Changing a nanobody against a cellobiose-specific IIA component

A leucine projects from a helix of the target, the PTS system cellobiose-specific IIA component from Erysipelotrichaceae, and the starting nanobody gathers its CDR2 side chains around it. Every structure and binding effect described here is computed, and none has been measured.

Target sequence: MNEVDLTQKIEQRLLMIVAHAGDANAKVFDAIDEYESGDTERAYAILDEAQKELLIAHRSQYELMNEEAQGEEIVPSILMIHAMDICMNAANSIQYTKRLIALLETKK

Starting nanobody: EVQLVESGGGLVQPGRSLTLSCAASGFTVRDYVPGWYRQAPGKQRELVAAILLDITYYADSVKGRFTISRDNAKNSIYLQMNSLRPEDTALYYCAALDLSTGRMYWGQGTQVTVSS

Modelled complex:
């Protein structure tokens, strides 16, 4: 695989990570909407869906880490930084929202 | 203020083609990560395609059949769907991701139905 093909493959993977992580984060807001409407069961189901989508992005991140550890030269990029940031944001959003919903339920 | 409006959906026979369009307003598509997502009845919303600069991504189920593109002058995003299959039946959403905030903007969706 030549250098151009490797770079395009990495960039396509990073774009996929960004898109999935962004959608996972969007689902967290959908879950909050369902909770506000009184459907707590649906809210948790959507959060589970968000976690499953984020897993797709995490597997791609892990694959990149394995390739770097096996000697592939992976040069950091602005897109790579964004992909990691958006994944972390989505992961935090899911966990904090689950915890907040649980806390609010104990005060009913 | 920020809007995405999809068009071009419809009922088509298997093997035919459709072009979906998405007109954006309130922001410049060049500065975001546009994408197409779809949701079939009873299924989770899934990523179909995304574009950033000259970089494109396609889900495996559509690779080689679908093409995402954008027209910065018209502030619009397109999805060319060729060789359509019944499993492509879904509500198709145009979306744009703001990389600086992680916020996703969504259109209302356009229905694509592929049946004989």
């Amino acid at each position: 695989m030549n250098e151009v093909d490797l770079t395009q493959k990495i960039e396509q993977r990073l774009l996929m990570i960004v898109a999935h992580a962004g959608d996972a984060n969007a689902k967290v807001f959908d879950a909050i909407d369902e909770y506000e409407s009184g459907d707590t069961e649906r809210a948790y189901a959507i959060l589970d869906e968000a976690q499953k989508e984020l897993l797709i992005a995490h597997r791609s991140q892990y694959e990149l880490m394995n390739e770097e550890a096996q000697g592939e030269e992976i040069v950091p990029s602005i897109l790579m930084i964004h992909a990691m940031d958006i994944c972390m944001n989505a992961a935090n959003s899911i966990q904090y929202t689950k915890r907040l919903i649980a806390l609010l339920e104990t005060k009913k | 203020e920020v809007q995405l409006v999809e068009s071009g959906g419809g009922l088509v026979q298997p093997g035919r083609s459709l072009t979906l369009s998405c007109a954006a307003s309130g922001f410049t598509v060049r500065d975001y990560v546009p994408g197409w997502y779809r949701q079939a009845p009873g299924k989770q919303r899934e990523l179909v395609a995304a574009i950033l600069l000259d970089i494109t991504y396609y889900a495996d189920s559509v690779k080689g059949r679908f093409t995402i593109s954008r027209d910065n002058a018209k502030n619009s995003i397109y999805l060319q769907m060729n060789s359509l299959r019944p499993e492509d039946t879904a509500l198709y959403y145009c979306a744009a991701l703001d990389l600086s905030t992680g916020r996703m903007y969504w259109g209302q969706g356009t229905q694509v139905t592929v049946s004989s």

Numbering runs sequentially along each chain, without an antibody scheme. The leucine is target L15, contacted by binder A50, I55 and Y57. Farther along the helix, the binder's framework takes over: L47 rests on target A19 and H20, Y37 hydrogen-bonds to the backbone of A19, and R45 forms a salt bridge with target D23. From CDR3, L97 covers target V18 and G22, while L99 meets target H82. Each candidate is made by changing the incumbent, the best binder design so far, and is compared with it.

The first candidate carries Y57R in CDR2, a change predicted to be very harmful. The tyrosine lies against target L15 and M16, whereas the arginine variant cannot be placed on the target with confidence. A flexible, charged side chain is probably a poor substitute for an aromatic ring on this nonpolar patch.

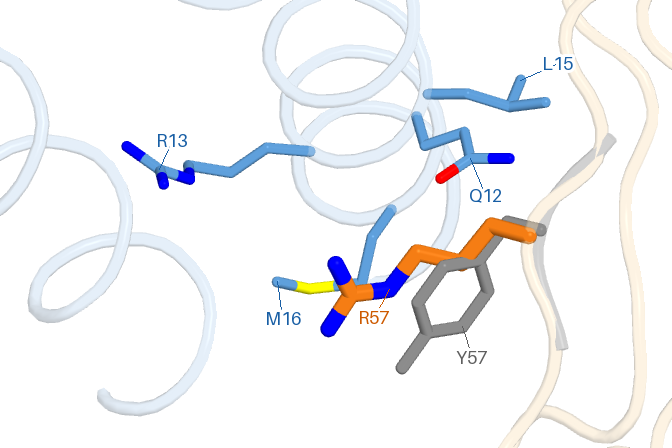
Y57R is laid onto the earlier pose, with the old side chain in gray, the new one in orange and target Q12, R13, L15 and M16 in blue. The close-ups each come from a single predicted structure, whose polar contacts are dashed; the text counts only contacts that most of the models share.

L97H, in CDR3, underperforms badly in silico. Leucine sits over target V18 and G22, and with histidine no reliable binding arrangement emerges. Neither valine nor glycine has a side chain that can hydrogen-bond, so burying a polar ring here may carry a cost with little return.

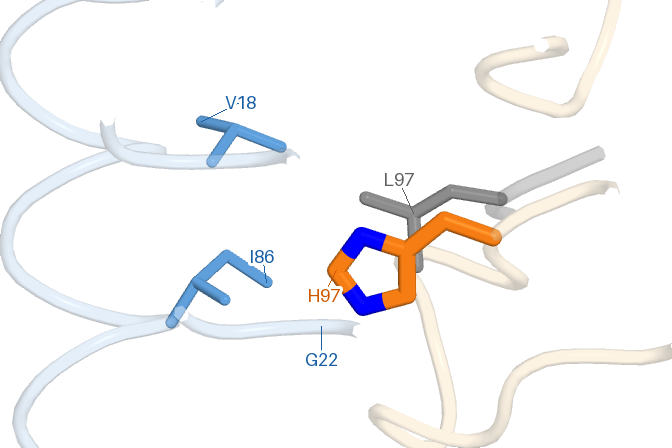
L97H is shown beside target V18, G22 and I86.

G102Q, also in CDR3, is predicted to be beneficial. Glycine only grazes target N25, but glutamine hydrogen-bonds to target D85 and N89 and leans on I86 and N89. Its length and its amide, which can both donate and accept hydrogen bonds, appear to suit this partly polar surface. This candidate becomes the incumbent.

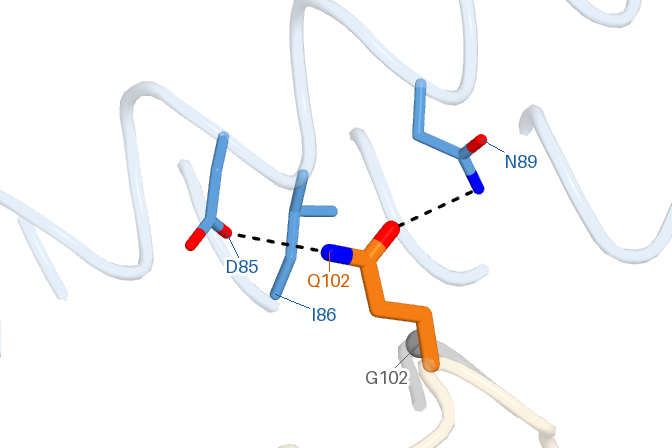
G102Q is shown with target D85, I86 and N89.

Combining A50L in CDR2 with M104L in CDR3 gives a candidate far inferior by the score. In the incumbent, A50 touches target L15, and M104 lies along target G22, D23 and A26. The variant has no dependable placement. Extra bulk at 50 or branching at 104 could spoil the fit, but the two effects cannot be separated.

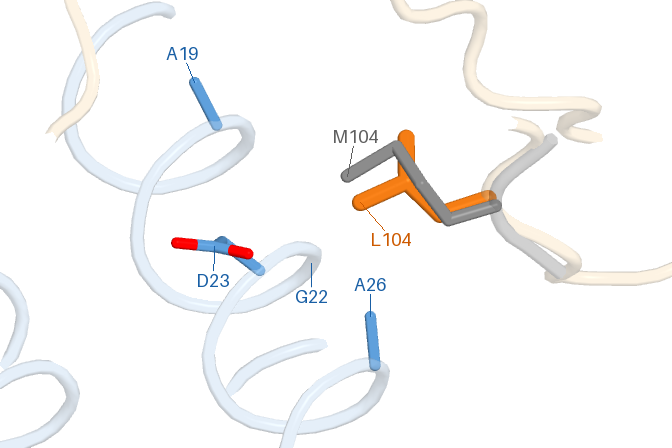
M104L is overlaid on the earlier pose near target A19, G22, D23 and A26.

In CDR1, R30S is predicted to be neutral. Neither arginine nor serine keeps a steady contact with the target, which may be why removing the charge matters so little. Binder M104 loses touch with target A26 at no evident cost, and the incumbent stays.

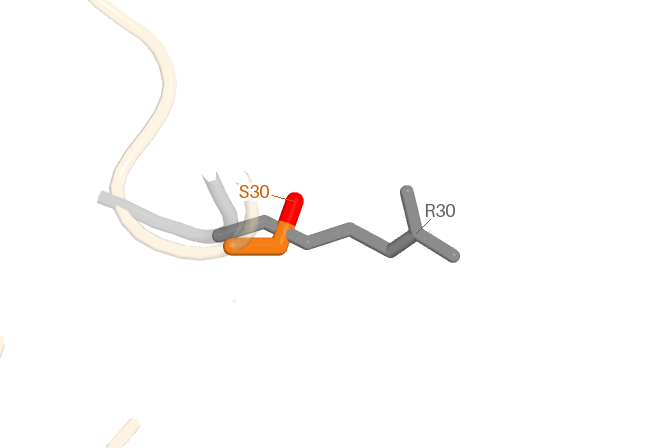
R30S is shown with no target residue close enough to draw.

The CDR2 pair A50V and I55A is predicted to be deleterious. Valine keeps target L15 and adds A19. Alanine at 55, however, only brushes target E11 and L15, where isoleucine rests against E11, Q12 and L15. The hydrogen bonds from binder Y37 to target A19 and from binder Q102 to target D85 also disappear. Lost packing at 55 is a plausible cause, though this pair alone cannot establish it.

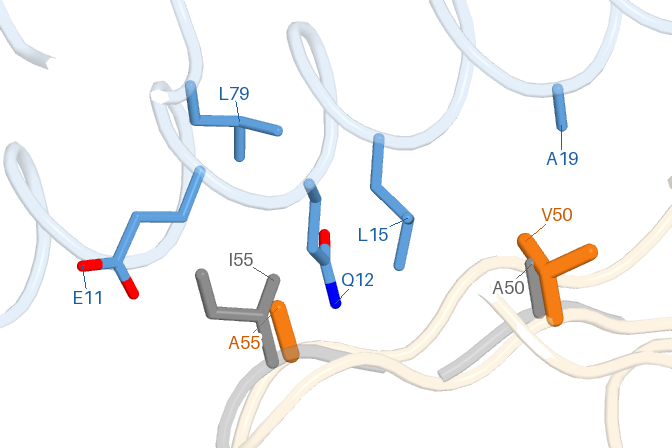
I55A and A50V are shown among target E11, Q12, L15, A19 and L79.

L97H returns, now alongside Q102, and is predicted to be very harmful. Once more, leucine's contact with target V18 and G22 gives way to a complex too uncertain to interpret. The added glutamine evidently does not compensate for histidine at this position.

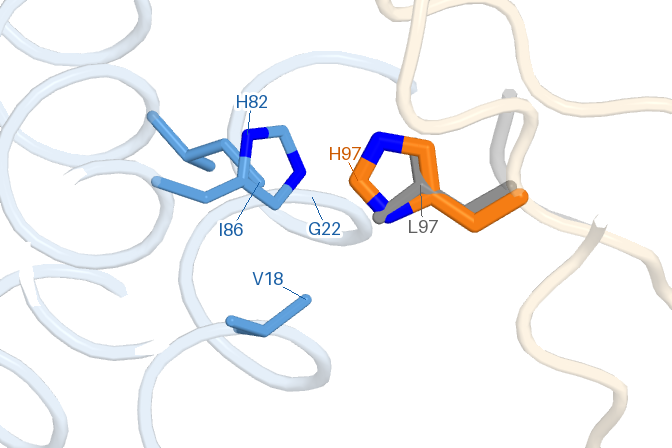
L97H is shown with target V18, G22, H82 and I86.

T56I, in CDR2, is predicted to be harmless but brings no gain. Threonine and isoleucine both merely skim target Q12 and L15, so the more hydrophobic side chain seems to find little to cover. Binder Q102 loses its hydrogen bond to target D85, and the candidate is set aside.

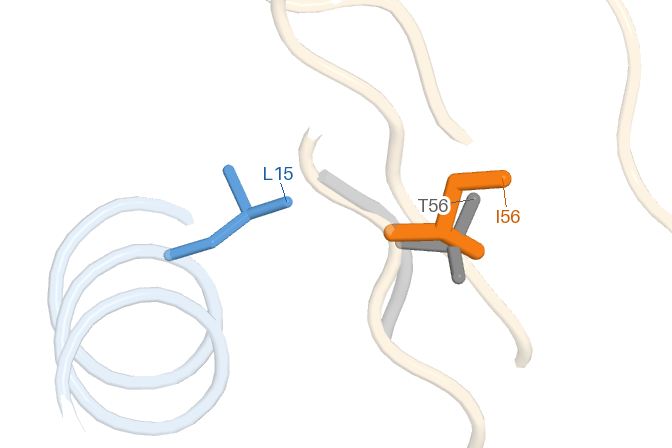
T56I is shown near target L15.

With L99Y in CDR3, the design underperforms by a wide margin in silico. Both side chains contact target H82. Elsewhere, binder Q102 loses its bond to target D85, and binder R45 comes close to the like charge of target K27. The larger ring may shift the binder unfavorably, although these contacts do not fully explain so large a drop.

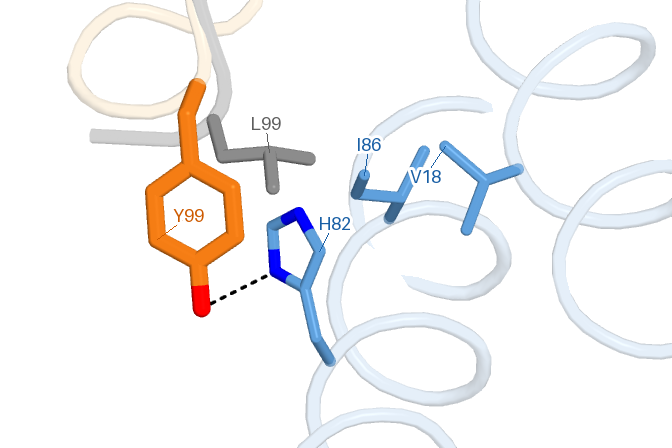
L99Y is shown beside target V18, H82 and I86.

The CDR3 change L97F is inferior by the score. Phenylalanine retains leucine's contacts with target V18 and G22 and adds I86, so lost contact is not the explanation. Taken with histidine, this suggests that the spot accommodates a ring poorly, and a polar ring especially poorly. Touching more of the target need not mean fitting it better.

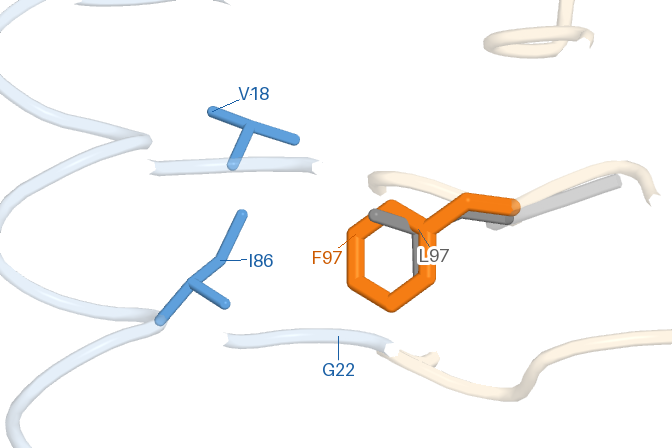
L97F is shown against target V18, G22 and I86.

I55R, in CDR2, is predicted to be strongly deleterious. Isoleucine nestles against target E11, Q12 and L15, while the arginine variant yields no trustworthy pose. Although E11 could in principle pair with a positive charge, a compact hydrophobic side chain seems better suited to L15 and the carbon stems of its polar neighbors.

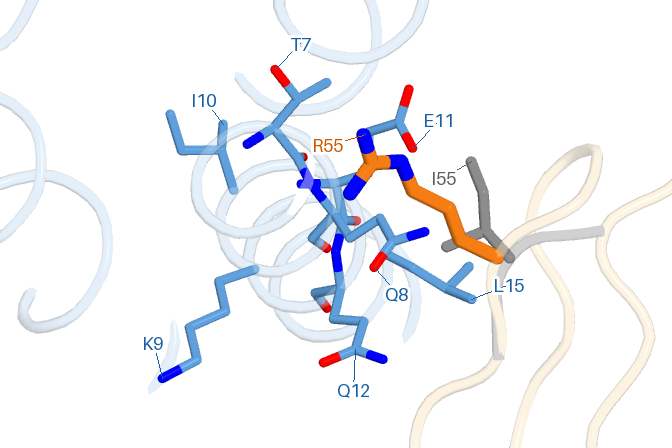
I55R is laid onto the earlier pose beside target residues including Q8, E11, Q12 and L15.

L52Y, in CDR2, outperforms the incumbent in silico. In the incumbent's model, leucine contacts target L15, whereas tyrosine spans both L15 and L79. The broad ring plausibly joins these leucines into one covered patch. Binder Y37 loses its bond to target A19, and binder W106 its contact with target D23, yet the balance is favorable and Y52 is carried forward with Q102.

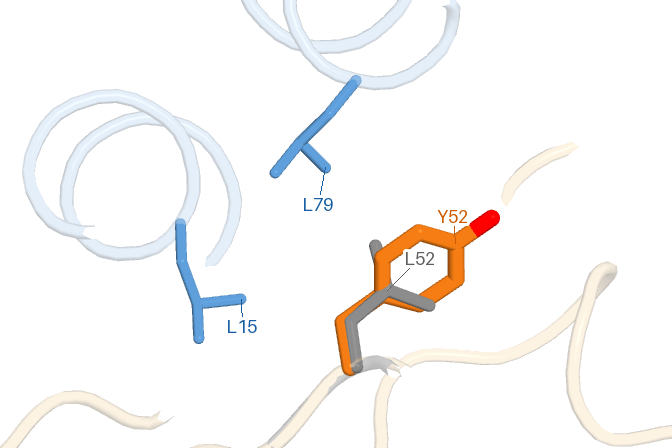
L52Y is shown with target L15 and L79.

Y52T in CDR2 together with L97I in CDR3 is predicted to be harmful. Threonine keeps target L15 but gives up L79, and isoleucine keeps target V18 but gives up G22. Binder Y37 and W106 recover their lost contacts, while Q102 loses its bond to target D85. Both changed positions cover less of the target, and either could be responsible.

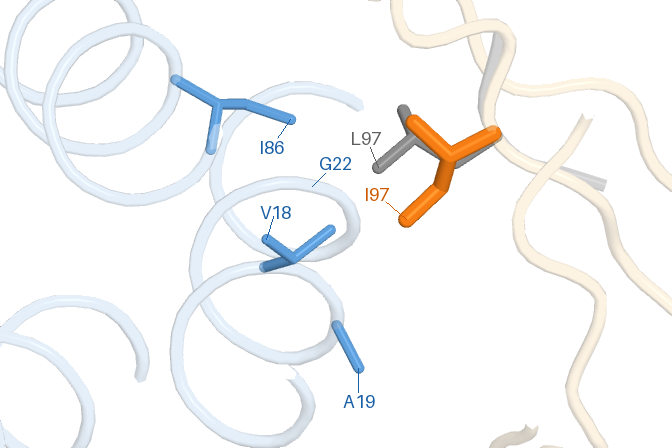
L97I is shown near target V18, A19, G22 and I86.

On its own, Y52M underperforms in silico. Methionine reaches target L79 but leaves L15, and the return of binder Y37's bond to target A19 does not make up the difference. Hydrophobic character alone seems insufficient here, perhaps because a slender chain cannot cover both leucines as the ring does.

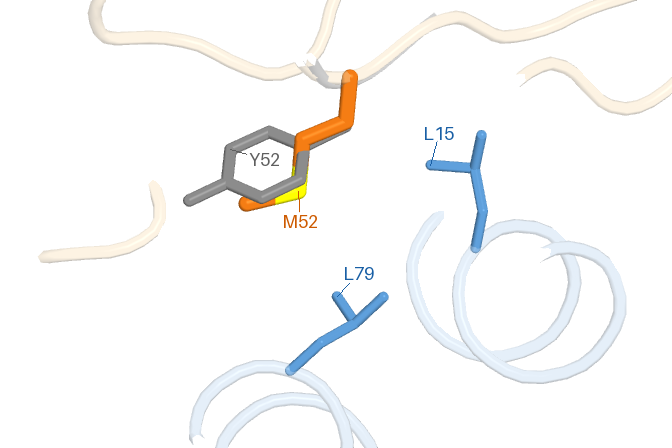
Y52M is shown beside target L15 and L79.

V33Y, in CDR1, is far inferior by the score. Valine makes only glancing contact with target L15 and V18, while tyrosine presses against both and against L79. Binder Y37 regains its bond to target A19, but binder L97 loses target V18 and Q102 loses its bond to target D85. The new ring may crowd a surface that other binder residues already use.

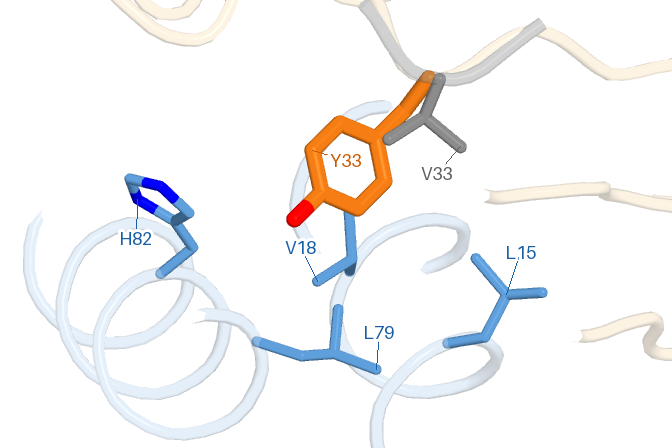
V33Y is shown among target L15, V18, L79 and H82.

The CDR2 change Y52A is predicted to be deleterious. Alanine still touches target L15 but falls short of L79. Binder L97 also loses target G22, although Y37 and W106 regain their contacts with target A19 and D23. Like the other alternatives to tyrosine, alanine fails to span both leucines, supporting the idea that the bridge matters.

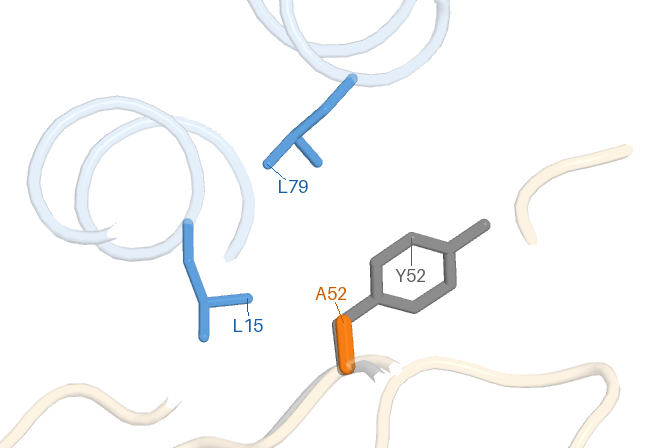
Y52A is shown with target L15 and L79.

A candidate pairing P34M in CDR1 with T56I in CDR2 is superior by the score. Neither residue at 34 steadily contacts the target, and 56 still only skims target Q12 and L15. The differences lie elsewhere: binder V33 settles onto target L15, Y37 regains its bond to target A19, and L97 reaches target I86. Meanwhile binder I55 loses target Q12, L97 loses target G22, and Q102 loses its bond to target D85. Replacing proline may let the binder sit differently, since T56I alone is neutral in an earlier design, but P34M has no separate test. Both changes enter the incumbent.

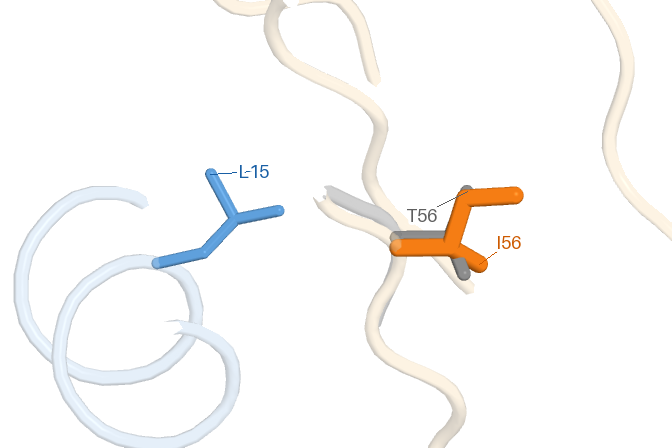
T56I is shown beside target L15.

A50V alone, in CDR2, is predicted to be neutral. Valine adds target A19 to alanine's contact with L15, and binder I55 regains target Q12, but binder Y57 and L97 lose target L15 and V18 respectively. The gains and losses may cancel, and the incumbent stays. This points toward I55A as the trouble in the earlier pair, although the backgrounds differ.

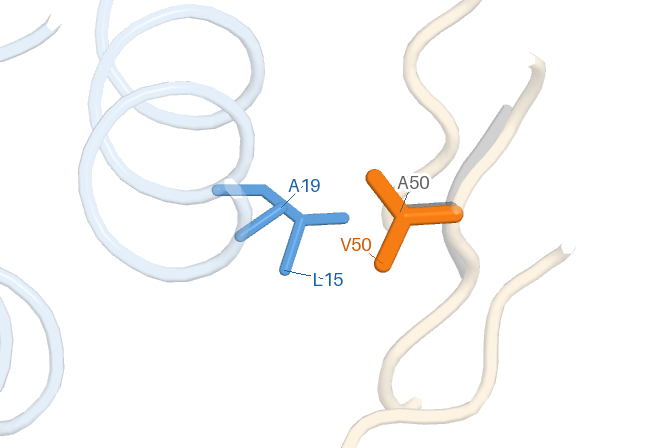
A50V is shown with target L15 and A19.

The best design overall carries P34M, L52Y, T56I and G102Q. It far outperforms the starting nanobody in silico, and its interface is predicted with confidence.

Final nanobody: EVQLVESGGGLVQPGRSLTLSCAASGFTVRDYVMGWYRQAPGKQRELVAAIYLDIIYYADSVKGRFTISRDNAKNSIYLQMNSLRPEDTALYYCAALDLSTQRMYWGQGTQVTVSS

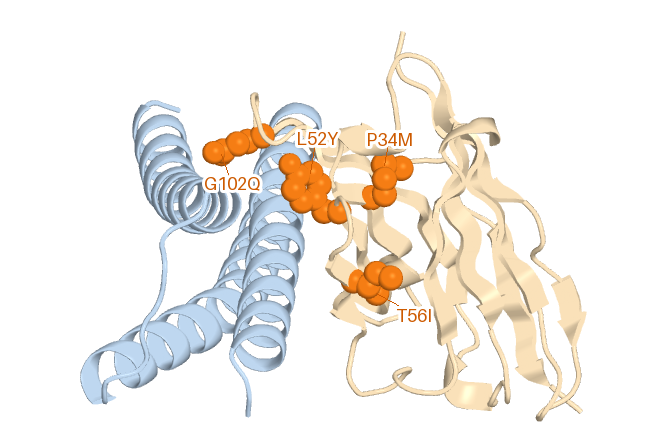
The final complex shows the target in pale blue and the binder in pale orange, with side chains that differ from the start as orange spheres.

For this target, the predictions favor closely fitted nonpolar cover around L15, M16, V18 and L79. On the binder, that means a tyrosine at 52 broad enough to bridge target L15 and L79, isoleucine at 55, tyrosine at 57, small side chains at 33 and 50, and leucines at 97 and 99. They also favor glutamine at 102, which rests on target I86 and hydrogen-bonds to N89, while its bond to D85 appears dispensable. Binder M34 and I56 are favored as a pair, apparently through indirect effects. The framework contributes Y37's bond to the backbone of target A19 and R45's salt bridges with target D23 and D30, though no candidate tests these positions.

The predictions argue against arginine at binder 55 or 57, the rings tried at 33, 97 and 99, smaller or slimmer replacements for Y52, and the combination of A50L and M104L. Shortening I55 also looks unfavorable. Added bulk is favored where it seems to reach uncovered target surface, as at 52 and 102, and is no advantage in itself.